Mutating a nanobody against a Microvirga DUF6152 family protein

The target, a DUF6152 family protein from Microvirga (possibly one domain of it), is: MKYPLFGLFFSGALLTGGIAVAHHGWGSYDAARPISITSNVQRTSWENPHVTVVVSHQNKSWDAVLAPPFRMSARGLNPDLIKPGTPVQLEGYPSTRTDTEMRAERIIVGGKTYELR

The starting binder, a 124-residue nanobody, is: QVQLQESGGGLVQAGGSLRLSCTVSGRTSSNYAMGWFRQAAGKGREFVAAMLWSVGSTYHTDSVKGRFTISKDSAKNTMYLQMNSLKPEDTAVYYCAHDEIRPTEDDEEEKINWGQGTQVTVSS

Here is the predicted structure of the unmutated complex.
């Protein structure tokens, strides 16, 4: 029998992850410790209640909580502007509950700054 | 506190046109976004078009570009969606949405205000 591992388990690792981010208000993020992440988008989830992206920061994968899809779109952001591979800078605050999670109050992408709050 | 009233829905043949209206009343800041979303039977609510109110910038989802145009009449506090070249796939309840932009204040999470919706039905 051929080995049928046709990359699927590595692709299966891709199948295990939606971006899973807890939905919390700004009070769940530490406003005393601002964080800035400059990275390339690894994954994007364009879903309610928040658009989220995964980025690399200090050799770890971070979940970044952005605005709801309506707010993103109304501010001129669309899924193509933040697709995987896109360079972004995220400014916001780290979660008080979950390591390697932050919520962004602004995103810089394509030479533009977008306020997300 | 913000109230949204949609109107202008109805039944139309494919290729036809409709104009939706959304009148904003109640207390709001001068810095907000307005938009149109739609929900077809058995599906989630999807983005159609949006406008940043004070500057007038507009954004449309790809499937409606060239066919739908969002606009406003500031004197009437009314947003419009002109819908041309309608297709059966455009059949949905259309919702007006309002979102205040508050870049400097912590506020309650994602309080988007929605209208009650207006039905658009496009027959083949």
């Amino acid at each position: 029998m051929k080995y049928p591992l046709f990359g699927l388990f590595f692709s299966g690792a891709l199948l295990t992850g939606g971006i899973a981010v807890a939905h919390h208000g700004w009070g769940s993020y530490d406003a005393a410790r601002p964080i800035s992440i400059t990275s390339n988008v690894q994954r994007t989830s364009w879903e309610n209640p928040h658009v989220t992206v995964v980025v690399s920061h200090q050799n770890k994968s971070w979940d970044a909580v952005l605005a709801p899809p309506f707010r993103m779109s109304a501010r001129g952001l669309n899924p193509d502007l933040i697709k995987p591979g896109t360079p972004v800078q995220l400014e916001g605050y780290p979660s008080t509950r979950t390591d390697t999670e932050m919520r962004a109050e602004r995103i810089i992408v394509g030479g533009k700054t977008y306020e997300l709050r | 506190q913000v109230q949204l009233q949609e109107s202008g829905g109805g039944l139309v043949q494919a290729g036809g046109s409709l104009r939706l209206s959304c009148t904003v009343s109640g207390r709001t800041s001068s810095n907000y976004a307005m938009g149109w979303f739609r929900q077809a039977a058995g599906k989630g609510r999807e983005f159609v078009a949006a406008m940043l109110w004070s500057v007038g910038s507009t954004y449309h989802t790809d499937s409606v570009k060239g066919r739908f145009t969002i606009s406003k009449d500031s004197a009437k506090n009314t947003m419009y969606l002109q819908m041309n070249s309608l297709k059966p796939e455009d059949t949905a309840v259309y919702y007006c949405a309002h979102d205040e932009i508050r870049p400097t204040e912590d506020d309650e999470e994602e309080k988007i205000n929605w209208g009650q919706g207006t039905q658009v039905t496009v027959s083949s």

The site includes helical target residues F70, R71 and S73 to R75, strand residue R103, and loop residues H23 to G27, N48, H50, P68, G76 and R117. Numbering is sequential along each chain, with no antibody scheme applied. All structures and effects here are model predictions, and none has been checked by experiment. Each step mutates the current lead and is compared with it.

Step 1 is L52F in the binder's CDR2. The starting design has no reliable pose, so its residues have no assignable contacts. In silico, L52F should lower affinity. The pose stays uncertain with the larger aromatic side chain, and the mutation is dropped.

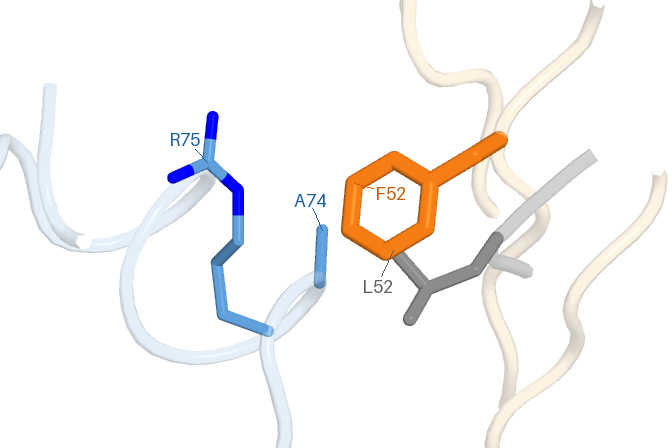
L52F near target A74 and R75, with the old side chain in gray, the new one in orange and target residues in blue. Dashes in these pictures mark polar contacts in a single prediction; the discussion ignores those that don't recur across predictions.

Step 2, D99Y, replaces a CDR3 acid with an aromatic ring. Predicted binding under D99Y is impaired. Losing the charge could matter, but there is no dependable pose to check that against.

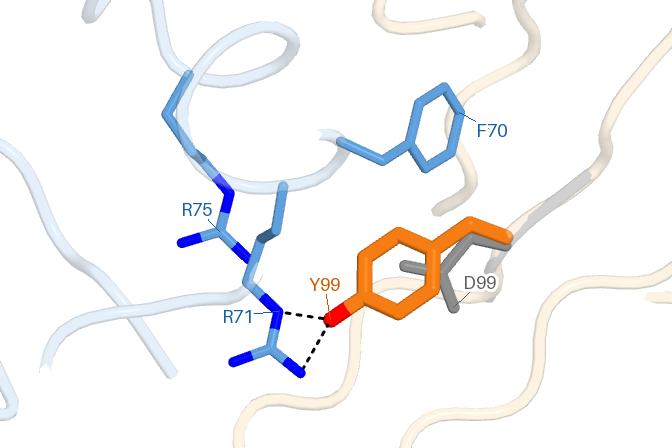
D99Y with target F70, R71 and R75, the old binder superposed on the new pose.

Step 3, D99T, puts a small, neutral side chain at the same position. Bearing it, the binder is expected to bind less strongly. Its placement is again unresolved, and D99 stays.

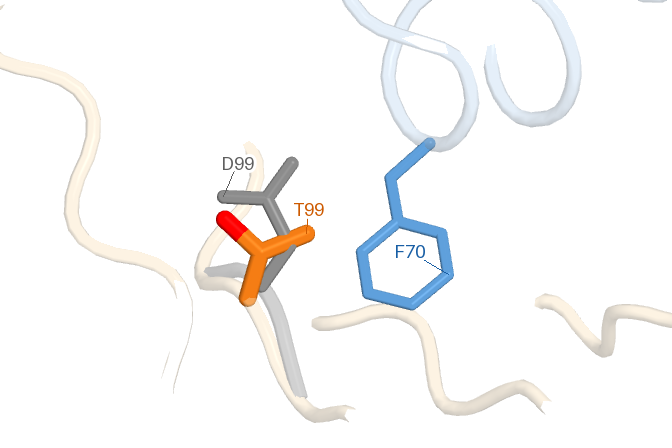
D99T with target F70, the old binder superposed on the new pose.

Step 4, I101D, trades a hydrophobic CDR3 residue for an acid. In silico, it should leave affinity about the same. No trustworthy pose emerges, and the mutation is not kept.

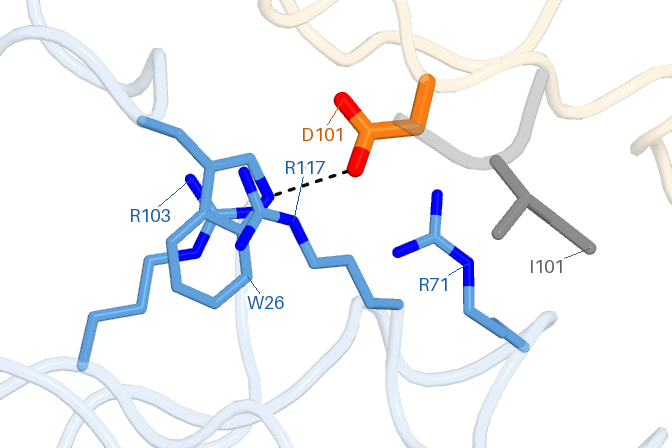
I101D with target W26, R71, R103 and R117, the old binder superposed on the new pose.

Step 5, D106T, removes a negative charge further along CDR3. Modelled binding is roughly preserved. With the docking still uncertain, this says little about the role of D106, and the current lead stands.

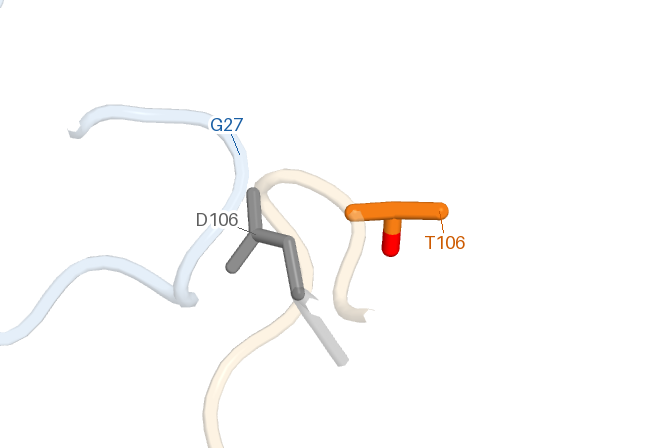
D106T with target G27, the old binder superposed on the new pose.

Step 6, I101G, removes a CDR3 side chain altogether. This binder is predicted to bind less strongly. Glycine may loosen the loop, though that is a guess without a reliable structure. I101 stays.

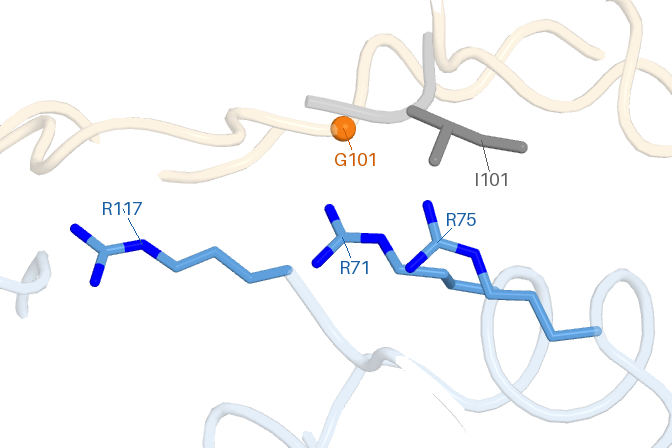
I101G with target R71, R75 and R117.

Step 7, I112R, swaps a hydrophobic residue late in CDR3 for a long, positive one. In silico, it should reduce affinity. There are no credible contacts to explain why, and it is discarded.

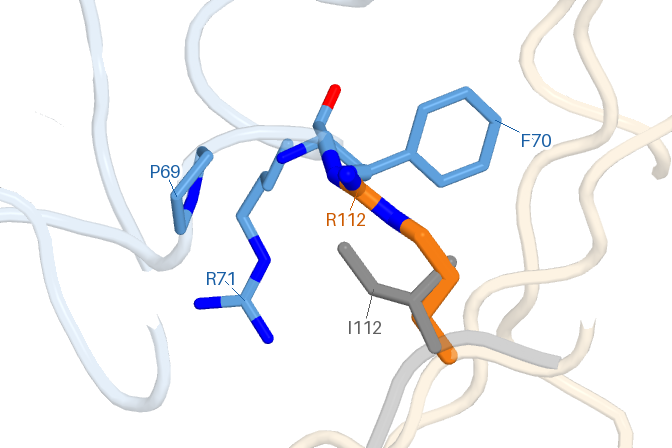
I112R with target P69, F70 and R71, the old binder superposed on the new pose.

Step 8, G35D, adds an acid at the end of CDR1. Computed binding is impaired. A position that holds glycine may have little room to spare, but the pose remains too uncertain to say. The starting design is still the current lead.

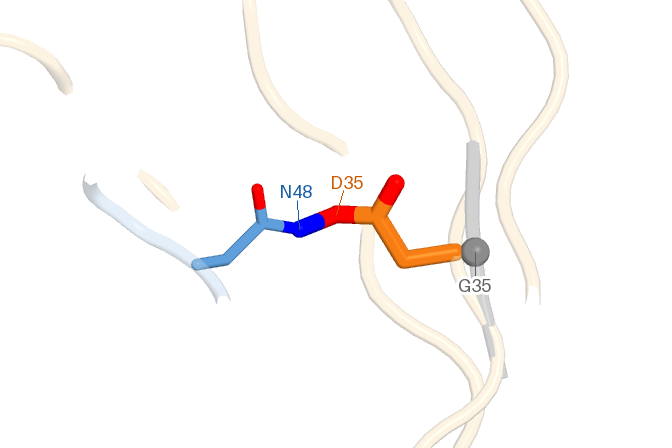
G35D with target N48, the old binder superposed on the new pose.

Step 9, A33D, adds an acid in CDR1 in place of an alanine that likewise has no assignable contacts. Bearing A33D, the binder is predicted to bind more strongly. The model now places it with confidence, and D33 forms a salt bridge with target R75. This charge pair plausibly anchors the nanobody on the helix. Since acids at 35 and 101 brought no gain, placement seems to matter more than overall charge. A33D is carried forward.

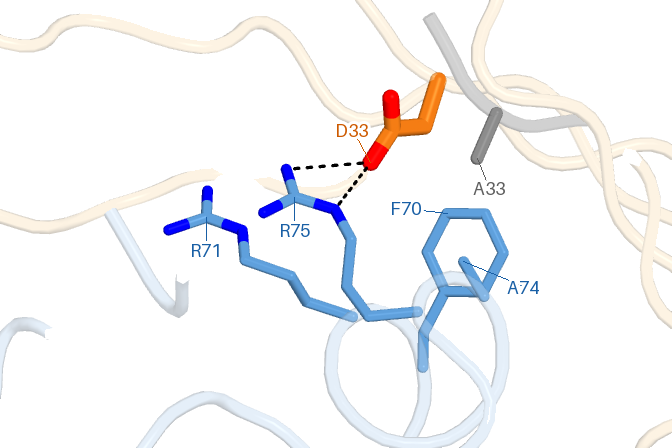
A33D with target F70, R71, A74 and R75.

Step 10 is Y59Q in CDR2, where the tyrosine rests against target A74, R75 and G76. In silico, Y59Q should raise affinity. Glutamine touches the same residues, and binder A50 gains contact with target F70. The slimmer, more flexible side chain may let CDR2 settle better against the end of the helix. Y59Q joins the current lead.

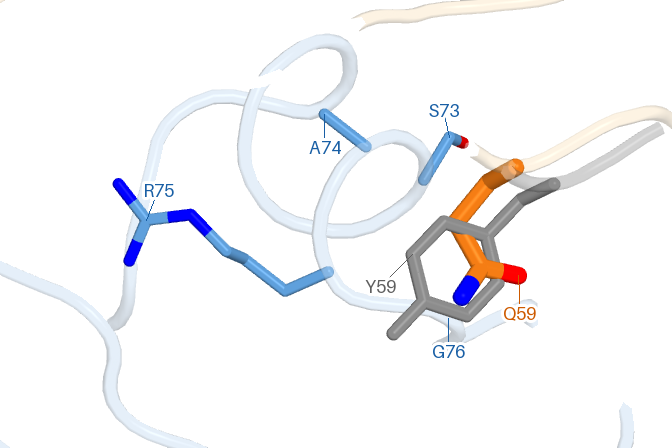
Y59Q with target S73, A74, R75 and G76.

Step 11 is D99N. In the current lead, this CDR3 aspartate lies against target F70 and R71 and forms a salt bridge with R71. Predicted binding under D99N is impaired. Asparagine keeps the F70 contact but loses R71. Binder E110 picks up target P68, while binder A50 loses F70, and binder I101 and T104 lose their packing and hydrogen bond, respectively, with target R117. Asparagine is nearly the shape of aspartate, so the missing charge is the likely cause, consistent with the earlier tyrosine and threonine results. D99 is retained.

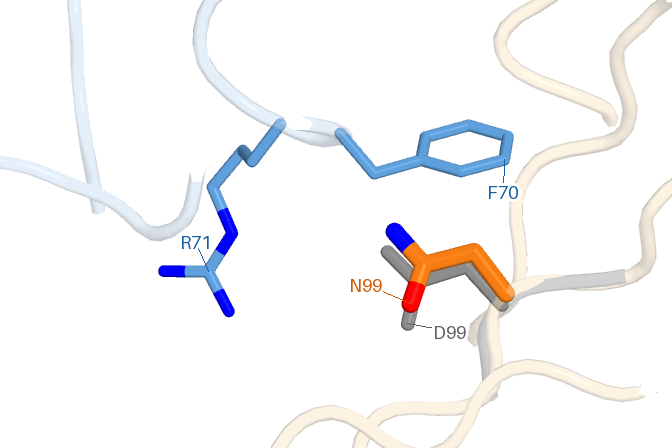
D99N with target F70 and R71, the old binder superposed on the new pose.

Step 12, D33M, replaces the CDR1 partner of target R75 with a flexible hydrophobic residue. With this substitution, the binder is expected to bind far less strongly. Methionine packs against target F70, R71 and A74, but the salt bridge is gone. Binder L52 also loses target A74 and R75, and binder D99 no longer packs against R71. The new nonpolar contacts apparently cannot replace a charge pair that also holds neighboring residues in position. D33 stays.

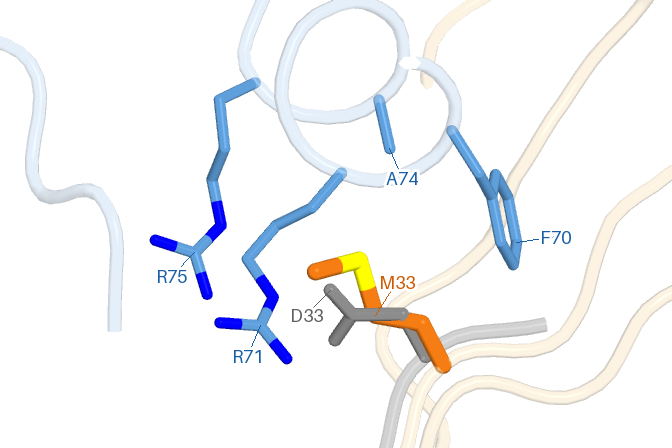
D33M with target F70, R71, A74 and R75.

Step 13, D99E, lengthens by one carbon the acid that touches target F70 and pairs with R71. In silico, D99E should raise affinity. Glutamate keeps the F70 contact and the salt bridge, though it no longer packs against R71, and the pose shifts. Binder P103 now lies against target R117 and hydrogen bonds to it through the backbone, while binder E110 reaches target P68. The A50 contact with F70 and the I101 and T104 contacts with R117 disappear.

Those same losses, and the E110 gain, also occurred with D99N, so they do not account for the different outcomes. More likely, the longer acid maintains its salt bridge while letting CDR3 sit more favorably. D99E is carried forward.

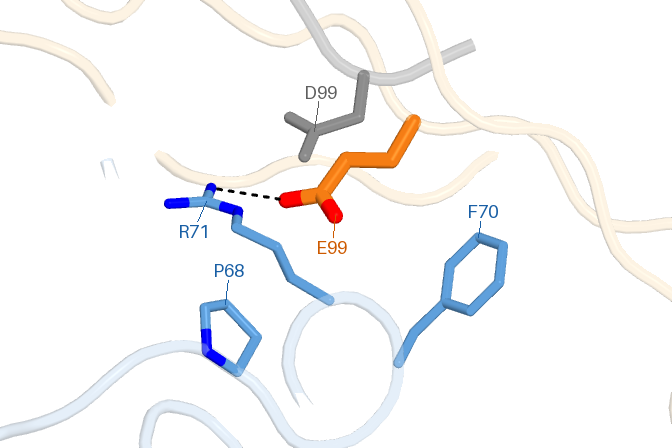
D99E with target P68, F70 and R71.

Step 14 is L52I, at the CDR2 leucine that contacts target A74 and R75. Modelled binding under L52I is improved. Isoleucine touches only R75, and binder D106 loses a backbone hydrogen bond with target W26, so the contacts do not explain the gain. Isoleucine branches closer to the backbone and may simply suit the local shape better. This becomes the current lead.

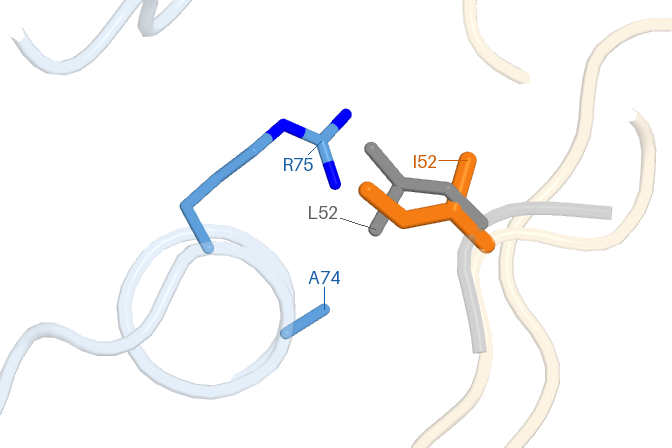
L52I with target A74 and R75.

Step 15, I52E, puts an acid in place of the isoleucine resting on target R75. Bearing I52E, the binder is predicted to bind less strongly. Glutamate still packs against R75 and even adds a salt bridge to it. However, binder D33 already pairs with that arginine, so a second acid may repel the first, or pay more to shed water than it recovers. I52 is kept.

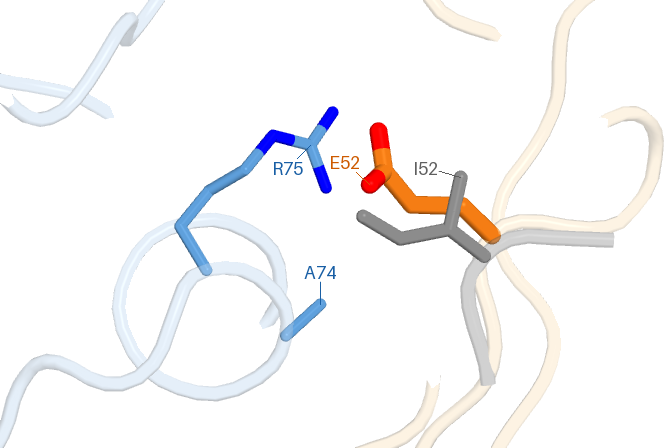
I52E with target A74 and R75.

The best design overall is the one from step 14, carrying A33D, L52I, Y59Q and D99E. It has a confidently modelled interface and is predicted to bind far better than the start.

Its sequence is: QVQLQESGGGLVQAGGSLRLSCTVSGRTSSNYDMGWFRQAAGKGREFVAAMIWSVGSTQHTDSVKGRFTISKDSAKNTMYLQMNSLKPEDTAVYYCAHEEIRPTEDDEEEKINWGQGTQVTVSS

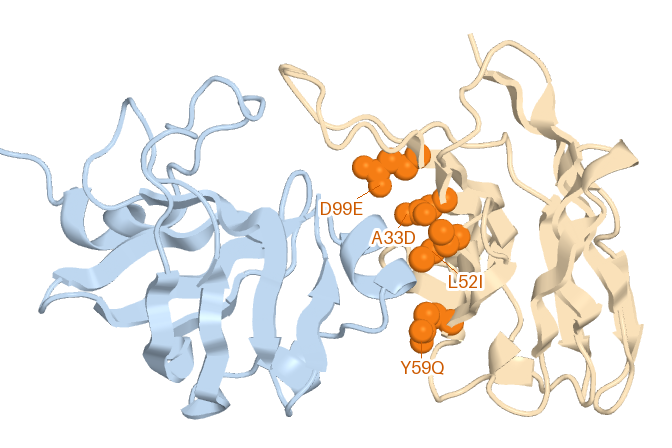
The whole final complex, with the target in pale blue, the binder in pale orange and side chains that differ from the start as orange spheres.

What the predictions favor for this target is one well-placed acid for each helix arginine: aspartate at binder position 33 for R75, and glutamate, ahead of aspartate, at 99 for R71. Around those pairs, they favor a compact aliphatic side chain at 52, with isoleucine the best tried, and glutamine over tyrosine at 59 against target A74 to G76.

In the final model, target F70 is surrounded by binder D33, F37, A97, E99 and I112, while binder F47, A50 and I101 lie against target S73, A74 and R71, respectively. CDR3 extends the interface, with P103 on target R117, D106 and E108 hydrogen bonding to the backbone of target G27 and G25, and E110 touching target H50 and P68 and pairing with R103. Most of these positions were never varied, so their preferences are less certain.

The predictions argue against removing the charge at 33 or 99, and against a second acid beside R75 at 52. More tentatively, since they were tried without a reliable pose, they also disfavor phenylalanine at 52, aspartate at 35, glycine at 101 and arginine at 112.